Q: What is the target, and where does the work begin?
Target sequence: MHLVHPSAAMLPSFIDALEKGWSPRNVDSERARLATLARIEAGREAFLAEFVDGATDGPPIELPDGRTVPRLPDLVRWMWDGEFCGVINLRWQEGTDALPPHTLGHVGYAVVPWKRGRGYASAALRGILPLARSVGLRRIELTTTADNVASIRTILNAGGRHVRDMTDVVHHAPDEIVGLYEIEL
Starting design: MSEREEKIEKAFKKLLEKLNEKEYESNEEFFSSFSEEEIEIMREFAEENKEVVEEKEKELEELGLPEDHRRRSGLSAAYKRWKKLKEEER

Computed backbone of the complex, before any changes:
Amino acid sequence: MHLVHPSAAMLPSFIDALEKGWSPRNVDSERARLATLARIEAGREAFLAEFVDGATDGPPIELPDGRTVPRLPDLVRWMWDGEFCGVINLRWQEGTDALPPHTLGHVGYAVVPWKRGRGYASAALRGILPLARSVGLRRIELTTTADNVASIRTILNAGGRHVRDMTDVVHHAPDEIVGLYEIEL
Amino acid sequence: MSEREEKIEKAFKKLLEKLNEKEYESNEEFFSSFSEEEIEIMREFAEENKEVVEEKEKELEELGLPEDHRRRSGLSAAYKRWKKLKEEER
Repeated sequence: MHLVHPSAAMLPSFIDALEKGWSPRNVDSERARLATLARIEAGREAFLAEFVDGATDGPPIELPDGRTVPRLPDLVRWMWDGEFCGVINLRWQEGTDALPPHTLGHVGYAVVPWKRGRGYASAALRGILPLARSVGLRRIELTTTADNVASIRTILNAGGRHVRDMTDVVHHAPDEIVGLYEIEL
Repeated sequence: MSEREEKIEKAFKKLLEKLNEKEYESNEEFFSSFSEEEIEIMREFAEENKEVVEEKEKELEELGLPEDHRRRSGLSAAYKRWKKLKEEER
């Protein structure tokens, strides 16, 4: 399994995963899945052209509470083993390791259900660390709940450590303890 | 909902709110602002739900996570299950 840039040659496998019910987001996943399919239907070349490392020129991000916030610089990689395996993204603020309060972590990832349990998330997380260094980060933050043991294993296997507990009052889970993890780069 | 159930919810909501107030050096510091009644209610709740609490604590211990995180996560898992069951009764 390797990290690759999104490309036209790989797009059919990415579409197949979406059609089978995989979503690029772990939150509001069905909406994100359908929106991604709609963007591809509107234009494949335009969709792929949006994957520009560090770009911030998209529309503002709308939070679940109705507020809008500026886009952070980000980058996207696809997990690939001969077919689409999942997505990993990195987001950051220029010149700091800090994140705005509405952003719960530097990294998000989603492996397709039929390729889980193969260590792909951990390998992808380790693979994004050089990119995180290249944009000036000295550490990255990740968050997950205590119920998400697979995500905890992924983070620990990539060299992360638990830092503290918190709650997610911004997005959707004020009644759940969220663990904050860090990987030093 | 009974008076006891309201006290359980209030104690756990306070617990969750305190997690975002600051980083605490120990569980002793974390619980220092809770009343004796609040502590006793949470202790009784944990004993009544010890299977859920201990299962979560063991799962996180096998991952090597810190004791304070395991303890709070065990309580949270039991509370989350308890809330779900109460909602289904309505």

A: The target is an acetyltransferase of the GNAT family from Alphaproteobacteria, possibly one domain of it. Such enzymes move an acetyl group from acetyl-CoA onto another molecule. The binder is a minibinder of 90 residues. Everything said here about contacts and binding comes from predicted structures scored at the interface, not from measurement.

Q: What does the site on the target look like?

A: It mixes greasy and charged surface. Target helices offer V149, I152, R153 and L156; strands offer T145, H162, R164, D165, M166 and Y181; loops add A146, D147, T167, V169, P174, D175, E176 and I177. The starting binder lays leucines from helices 1 and 3 on the nonpolar parts, while lysines on helices 3 and 4 face the acids D147, D175 and E176.

Q: Take L16K, L60P and S73T together. In the starting design, L16 on helix 1 packs against the target's T167 and D175, while L60 on helix 3 and S73 on helix 4 only graze it, both near A146. Do these edits improve predicted binding, or are they a liability?

A: They're predicted to be a large liability, so the starting design stays the baseline. The model can't settle the variant on the site, which leaves no new contacts to read. One likely contributor is P60, since proline disrupts helices, but the edits aren't separated.

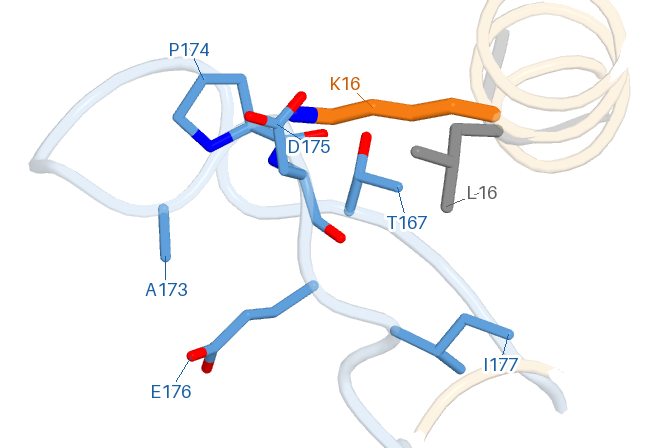
L16K laid onto the earlier design's pose, near target residues T167, D175 and I177, with the old side chain gray, the new one orange and the target blue. In every panel, a dashed line is a polar contact in that particular model; the text follows the consensus of the predictions, so the two can differ.

Q: Next come L19F, S73V and K80G. L19 on helix 1 packs on the target's D165, M166 and I177; S73 grazes A146 and I177; K80 on helix 4 forms salt bridges with D147 and E176. Relative to the baseline, is this design a tighter or a looser binder?

A: Much looser, by prediction, and the baseline doesn't change. Again the variant has no dependable placement, so its contacts can't be compared. Glycine at 80 removes a positive charge that faces two acids, which plausibly hurts, though the other edits may share the blame.

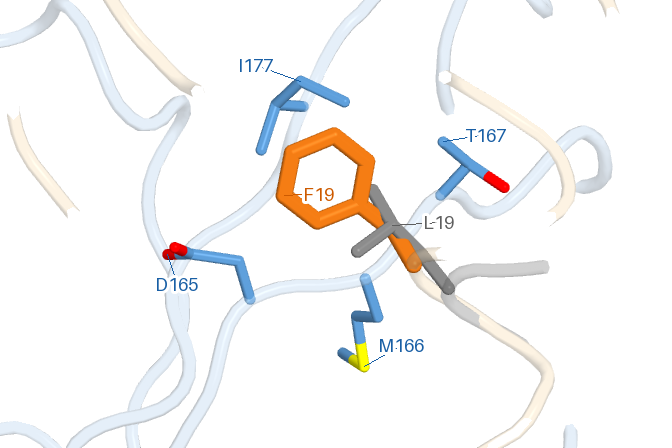
L19F beside target residues D165, M166, T167 and I177.

Q: Now a single edit, H69V. H69 on helix 4 hydrogen-bonds to the target's H162 and D165 and packs on both. How does this design bind compared with the baseline?

A: It's predicted to bind more tightly, and V69 is carried forward. Valine gives up both hydrogen bonds and keeps only the packing on H162. Elsewhere L16 picks up I177 and L60 picks up V149, while L63 and L65 lose I152. Perhaps a nonpolar side chain is easier to bury here than a polar histidine; the contacts alone don't prove it.

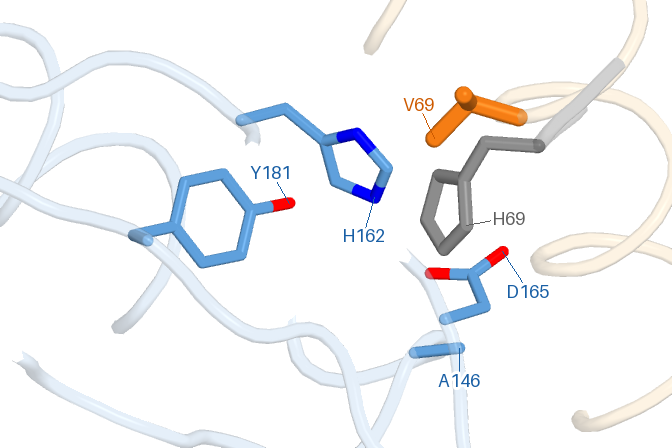
H69V beside target residues A146, H162, D165 and Y181.

Q: On that new baseline, consider E9R, S73G and K83R. E9 on helix 1 has no steady target contact. S73 now hydrogen-bonds to the backbone of the target's A146 and packs on it, and K83 on helix 4 makes a salt bridge with D175. Is this design likely to gain or lose affinity?

A: It's likely to gain affinity, according to the model, and all three edits are kept. R9 still touches nothing steadily, and G73 merely grazes A146 and D147. R83 packs on D175 and hydrogen-bonds to its backbone. Arginine keeps the positive charge beside an acid, which may help, but no variant isolates it from the other two edits.

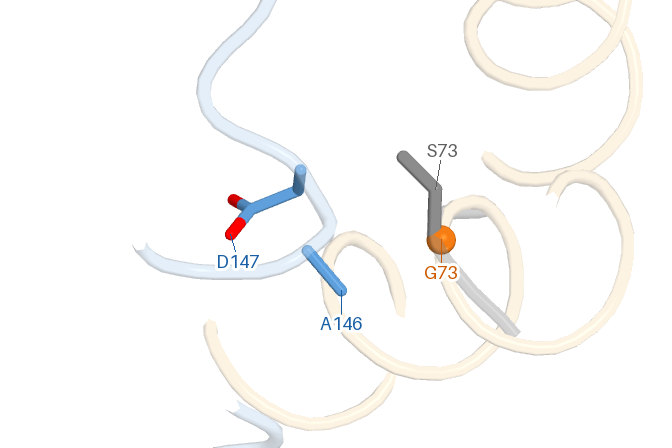
S73G beside target residues A146 and D147.

Q: What about L16M, E23D and L63H? L16 packs on the target's T167, D175 and I177; E23, in a loop, packs on R164; L63 on helix 3 packs on I152 and R153. Do they improve predicted binding, or are they a liability?

A: They're a large liability in the predictions, and the baseline holds. M16 keeps every contact L16 had, but D23 loses R164. H63 hydrogen-bonds to R153 and packs on R153 and L156, no longer on I152. Polar histidine is probably a poor stand-in for leucine on this greasy patch, though the edits came together.

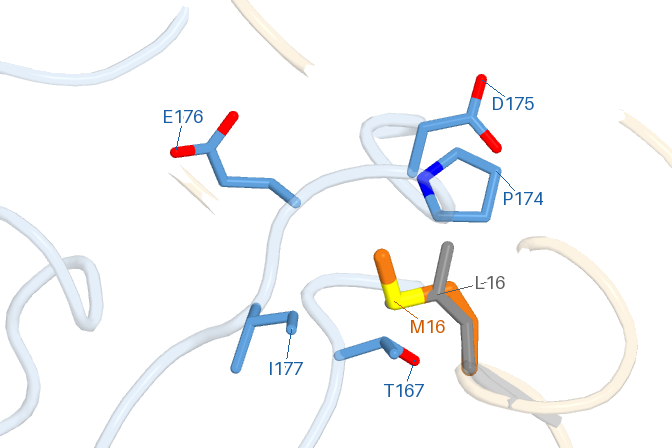
L16M beside target residues T167, P174, D175, E176 and I177.

Q: Then E23P alone. E23 packs on the target's R164. Is the design a tighter or a looser binder than the baseline?

A: Neither; predicted affinity roughly matches the baseline, which keeps E23. P23 has no steady contact with the target, so the packing on R164 seems to contribute little.

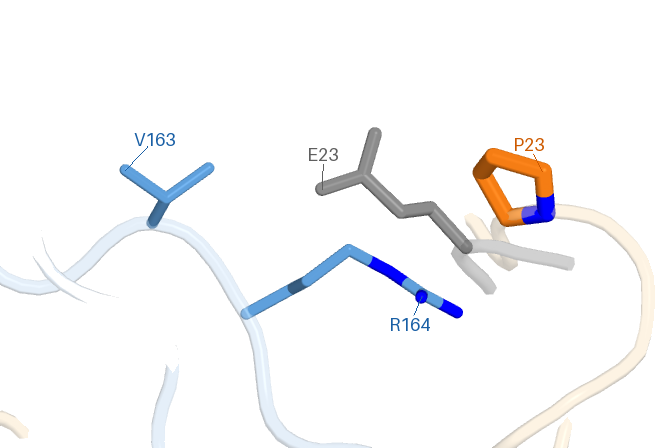
E23P beside target residues V163 and R164.

Q: Consider L15R, E59A and L63A. L15 on helix 1 grazes the target's I177, E59 on helix 3 packs on V149, and L63 packs on I152 and R153. How does this design bind compared with the baseline?

A: Far more weakly, as modelled, so none of the three is kept. R15 still grazes I177 and A59 still packs on V149, but A63 holds only R153. L65 gains L156 and Y181, and K80 packs on E176, while S76 loses I177. Alanine's small side chain buries less than leucine's, a plausible cost at 63 that this trio can't isolate.

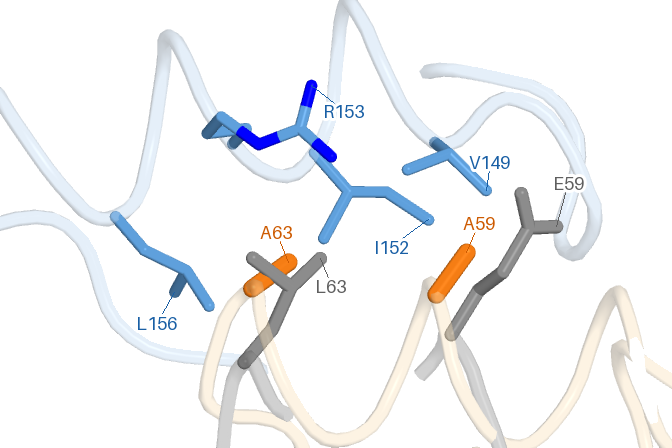
L63A and E59A beside target residues V149, I152, R153 and L156.

Q: Next, L63K, V69A and K80L. L63 packs on the target's I152 and R153, V69 packs on H162, and K80 has a salt bridge with D147. Is this design likely to gain or lose affinity?

A: It's likely to lose a great deal of affinity, the model suggests, and the baseline remains. No trustworthy pose emerges, so the new contacts are unknown. K63 would place a positive charge near the target's R153, and the two should repel; the other edits could matter as much.

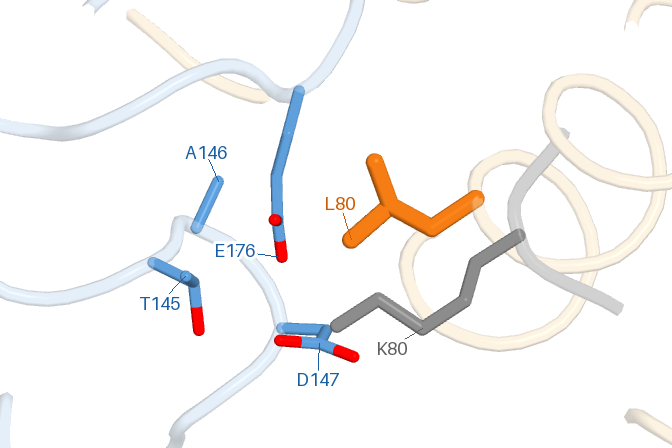
K80L beside target residues T145, A146, D147 and E176.

Q: Now E23Q, R71V and R72L. E23 packs on the target's R164, R71 on helix 4 touches nothing steadily, and R72 on the same helix packs on D165 and forms a salt bridge with it. Do these edits improve predicted binding, or are they a liability?

A: They improve it, by prediction, and all three join the baseline. Q23 still packs on R164, V71 remains without a steady contact, and L72 keeps the packing on D165 but not the salt bridge. K80 gains a salt bridge with E176, while L60 loses V149. The contacts don't clearly explain the gain, and the edits aren't tested apart.

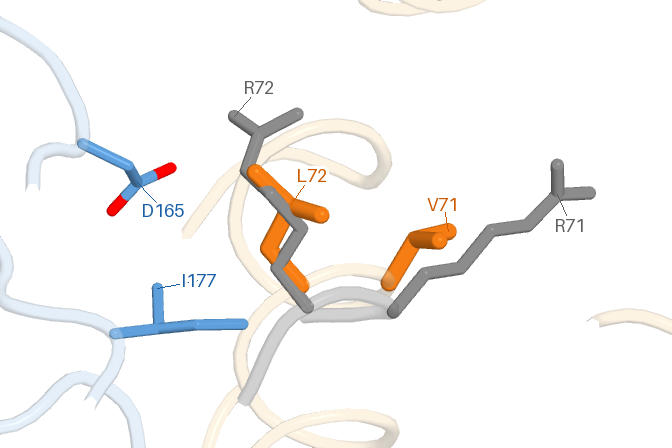
R72L and R71V beside target residues D165 and I177.

Q: From there, take A77N, K80M and R83H. On helix 4, A77 packs on the target's D147, K80 forms salt bridges with D147 and E176, and R83 makes a salt bridge with E176, packs on D175 and hydrogen-bonds to its backbone. Is the design a tighter or a looser binder?

A: Much looser, in the model's estimate; the baseline is unchanged. The prediction finds no firm placement, so there are no new contacts to judge. Methionine at 80 is uncharged and can't pair with the two acids, a likely loss, but its share isn't isolated.

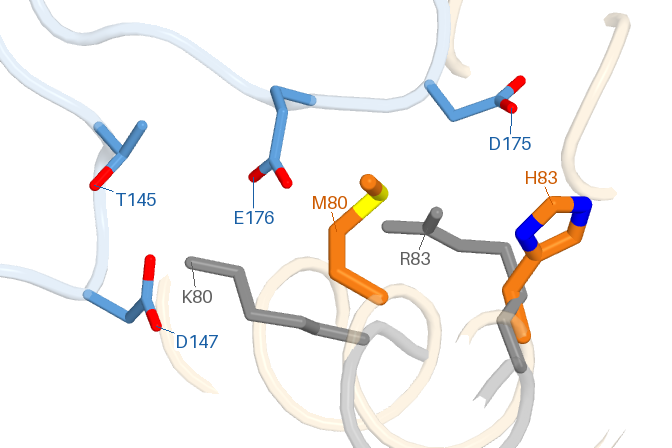
K80M and R83H laid onto the earlier design's pose, near target residues D147, D175 and E176.

Q: What of V69H, L72R and R83K? V69 packs on the target's H162, L72 packs on D165, and R83 engages D175 and E176. How does this design bind compared with the baseline?

A: It's predicted to bind far more weakly, so the edits are dropped. Yet the new contacts look rich: H69 hydrogen-bonds to H162, D165 and the backbone of A146, and R72 regains a salt bridge with D165 and packs on I177. K83 keeps a salt bridge with D175 but loses E176, and S76 loses its hydrogen bond to D147. Added polar contacts evidently don't guarantee a better prediction; why this set falls so far isn't clear.

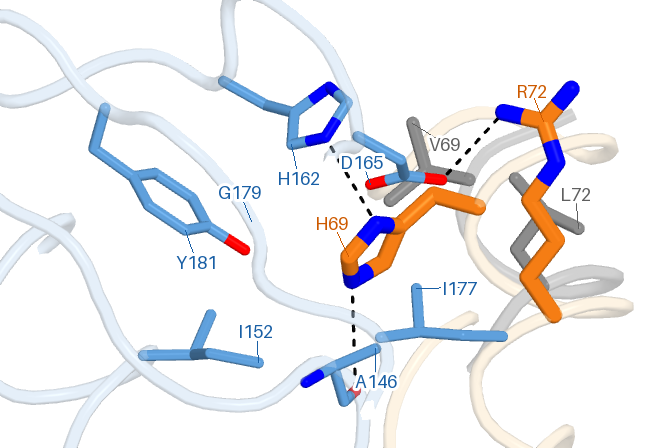
V69H and L72R beside target residues A146, H162, D165 and I177.

Q: A single edit again, N20K. N20 on helix 1 packs on the target's T167 and hydrogen-bonds to both its side chain and its backbone. Is the design likely to gain or lose affinity?

A: It's likely to lose affinity, a plain drop in the predictions, and N20 stays. K20 still packs on T167, but both hydrogen bonds are gone. Their loss is the likeliest reason, since nothing else was edited.

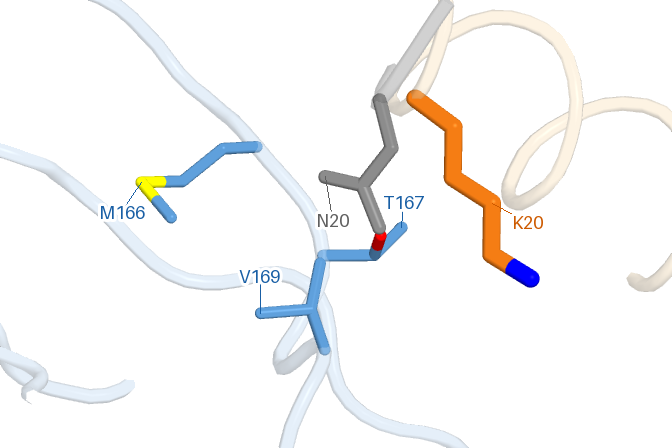
N20K beside target residues M166, T167 and V169.

Q: And K80E alone? K80 holds salt bridges with the target's D147 and E176. Does the edit improve predicted binding, or is it a liability?

A: It's a severe liability, as predicted, and K80 stays. The model no longer finds a reliable pose. Glutamate puts a negative charge where two target acids already sit, so repulsion is the probable cause.

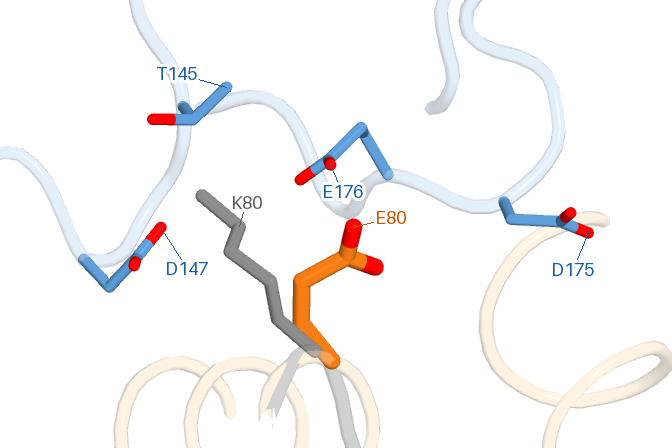
K80E laid onto the earlier design's pose, near target residues T145, D147, D175 and E176.

Q: Try Q23E, L65A and R83L. Q23 packs on the target's R164, L65 in a loop packs on I152 and L156, and R83 engages D175 and E176. Is the design a tighter or a looser binder than the baseline?

A: Far looser, by computation, and the baseline stands. E23 loses R164, A65 only brushes L156, and L83 packs on D175 without the former hydrogen bond or salt bridge. L60 gains V149 and I152, which doesn't rescue the design. An uncharged leucine can't pair with acids, a likely part of the loss, but the three edits aren't separated.

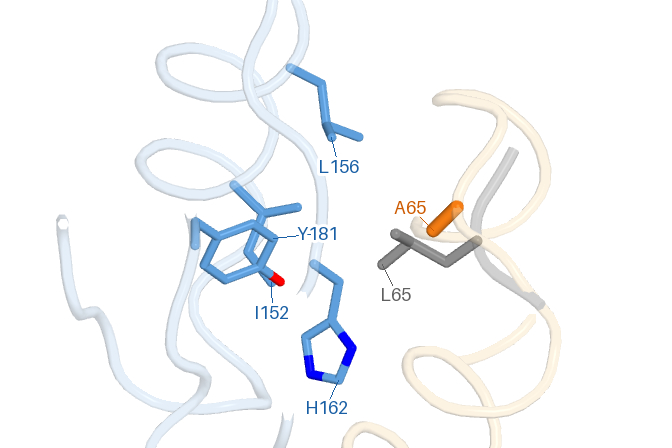
L65A beside target residues I152, L156, H162 and Y181.

Q: Consider L16F, V69H and A77I. L16 packs on the target's T167, D175, E176 and I177, V69 on H162, and A77 on D147. How does this design bind compared with the baseline?

A: Much more weakly, the predictions say, and none of the edits is adopted. F16 gains P174 but loses E176; H69 hydrogen-bonds to H162 and D165; I77 packs on A146 as well as D147. Meanwhile K56 no longer packs on D147, and S76 loses its hydrogen bond there. The bulkier side chains at 16 and 77 may fit poorly, but the contacts don't settle it.

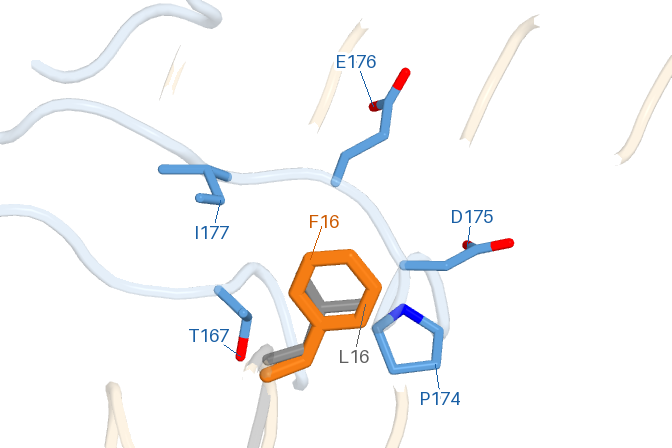
L16F beside target residues T167, P174, D175, E176 and I177.

Q: Next, L72P, K80R and R83L. L72 packs on the target's D165, K80 has salt bridges with D147 and E176, and R83 engages D175 and E176. Is the design likely to gain or lose affinity?

A: It's likely to lose much of its affinity, going by the model, so the baseline is kept. The variant can't be docked with any confidence. P72 probably disturbs helix 4; R80 keeps its positive charge, so this result says little against arginine there.

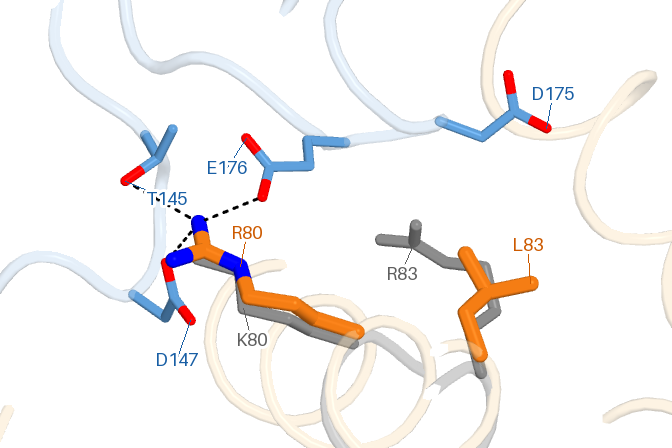
K80R and R83L beside target residues T145, D147, D175 and E176.

Q: And N20M, K56G and V69T? N20 hydrogen-bonds to the target's T167, K56 on helix 3 packs on D147 and V149 and hydrogen-bonds to the backbone of D147, and V69 packs on H162. Do these edits improve predicted binding, or are they a liability?

A: They're a large liability, on the model's evidence, and the baseline survives. With no convincing pose, the new contacts can't be read. M20 can't replace the hydrogen bonds of asparagine's side chain, and G56 has no side chain to reach D147; either could contribute.

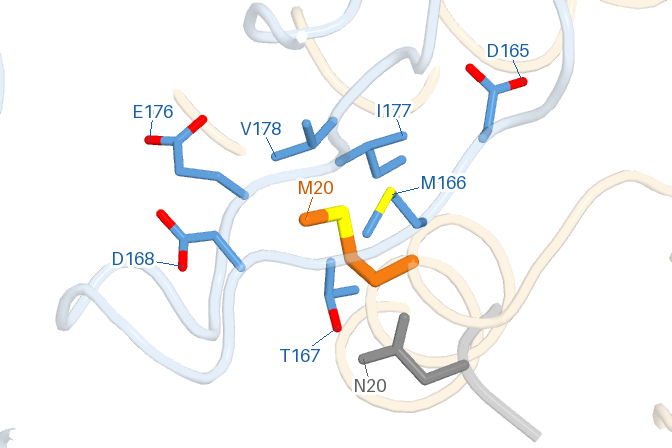
N20M laid onto the earlier design's pose, near target residues M166, T167, E176 and I177.

Q: So which design finishes best?

A: The one that took up E23Q, R71V and R72L, on top of H69V, E9R, S73G and K83R. It's predicted to be far better than the starting design, with a confidently modelled interface.
Final design: MSEREEKIRKAFKKLLEKLNEKQYESNEEFFSSFSEEEIEIMREFAEENKEVVEEKEKELEELGLPEDVRVLGGLSAAYKRWRKLKEEER

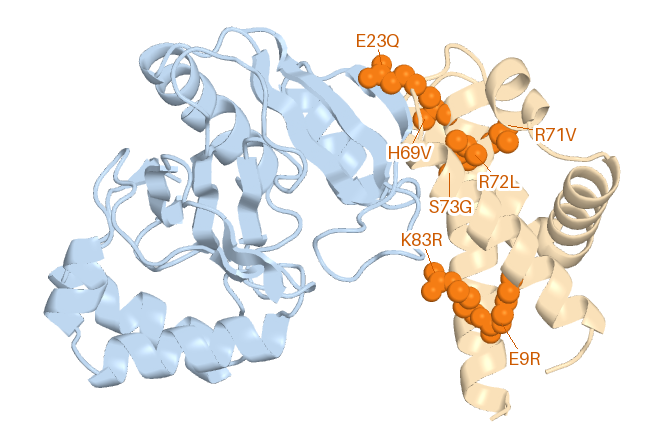
The whole final complex, with the target pale blue, the binder pale orange and the side chains that differ from the start shown as orange spheres.

Q: What does this target want from a binder?

A: The predictions favor nonpolar side chains across the greasy surface: leucine at 16, 19, 63 and 65, meeting the target's I177, M166, I152 and L156. Every replacement tried at those positions sits in a losing design, but always alongside other edits, so the support is suggestive. Valine at 69 has firmer backing, because H69V wins alone. Leucine at 72 arrives in a winning group, so its own share is unknown.

Q: And the polar positions?

A: Position 20 wants a side chain that can hydrogen-bond to T167; asparagine does, and lysine alone does worse. Position 80 wants a positive charge facing D147 and E176, and glutamate there is the clearest thing to avoid. Arginine at 83 suits D175 and E176, though it's never tested alone. Position 23 looks forgiving, since proline costs almost nothing.

Q: What else should a designer avoid?

A: Proline inside helices 3 and 4 is a poor bet, though both examples come in groups. It's also unwise to judge a design by its polar contacts alone: H69V gives up hydrogen bonds and is still predicted to bind better.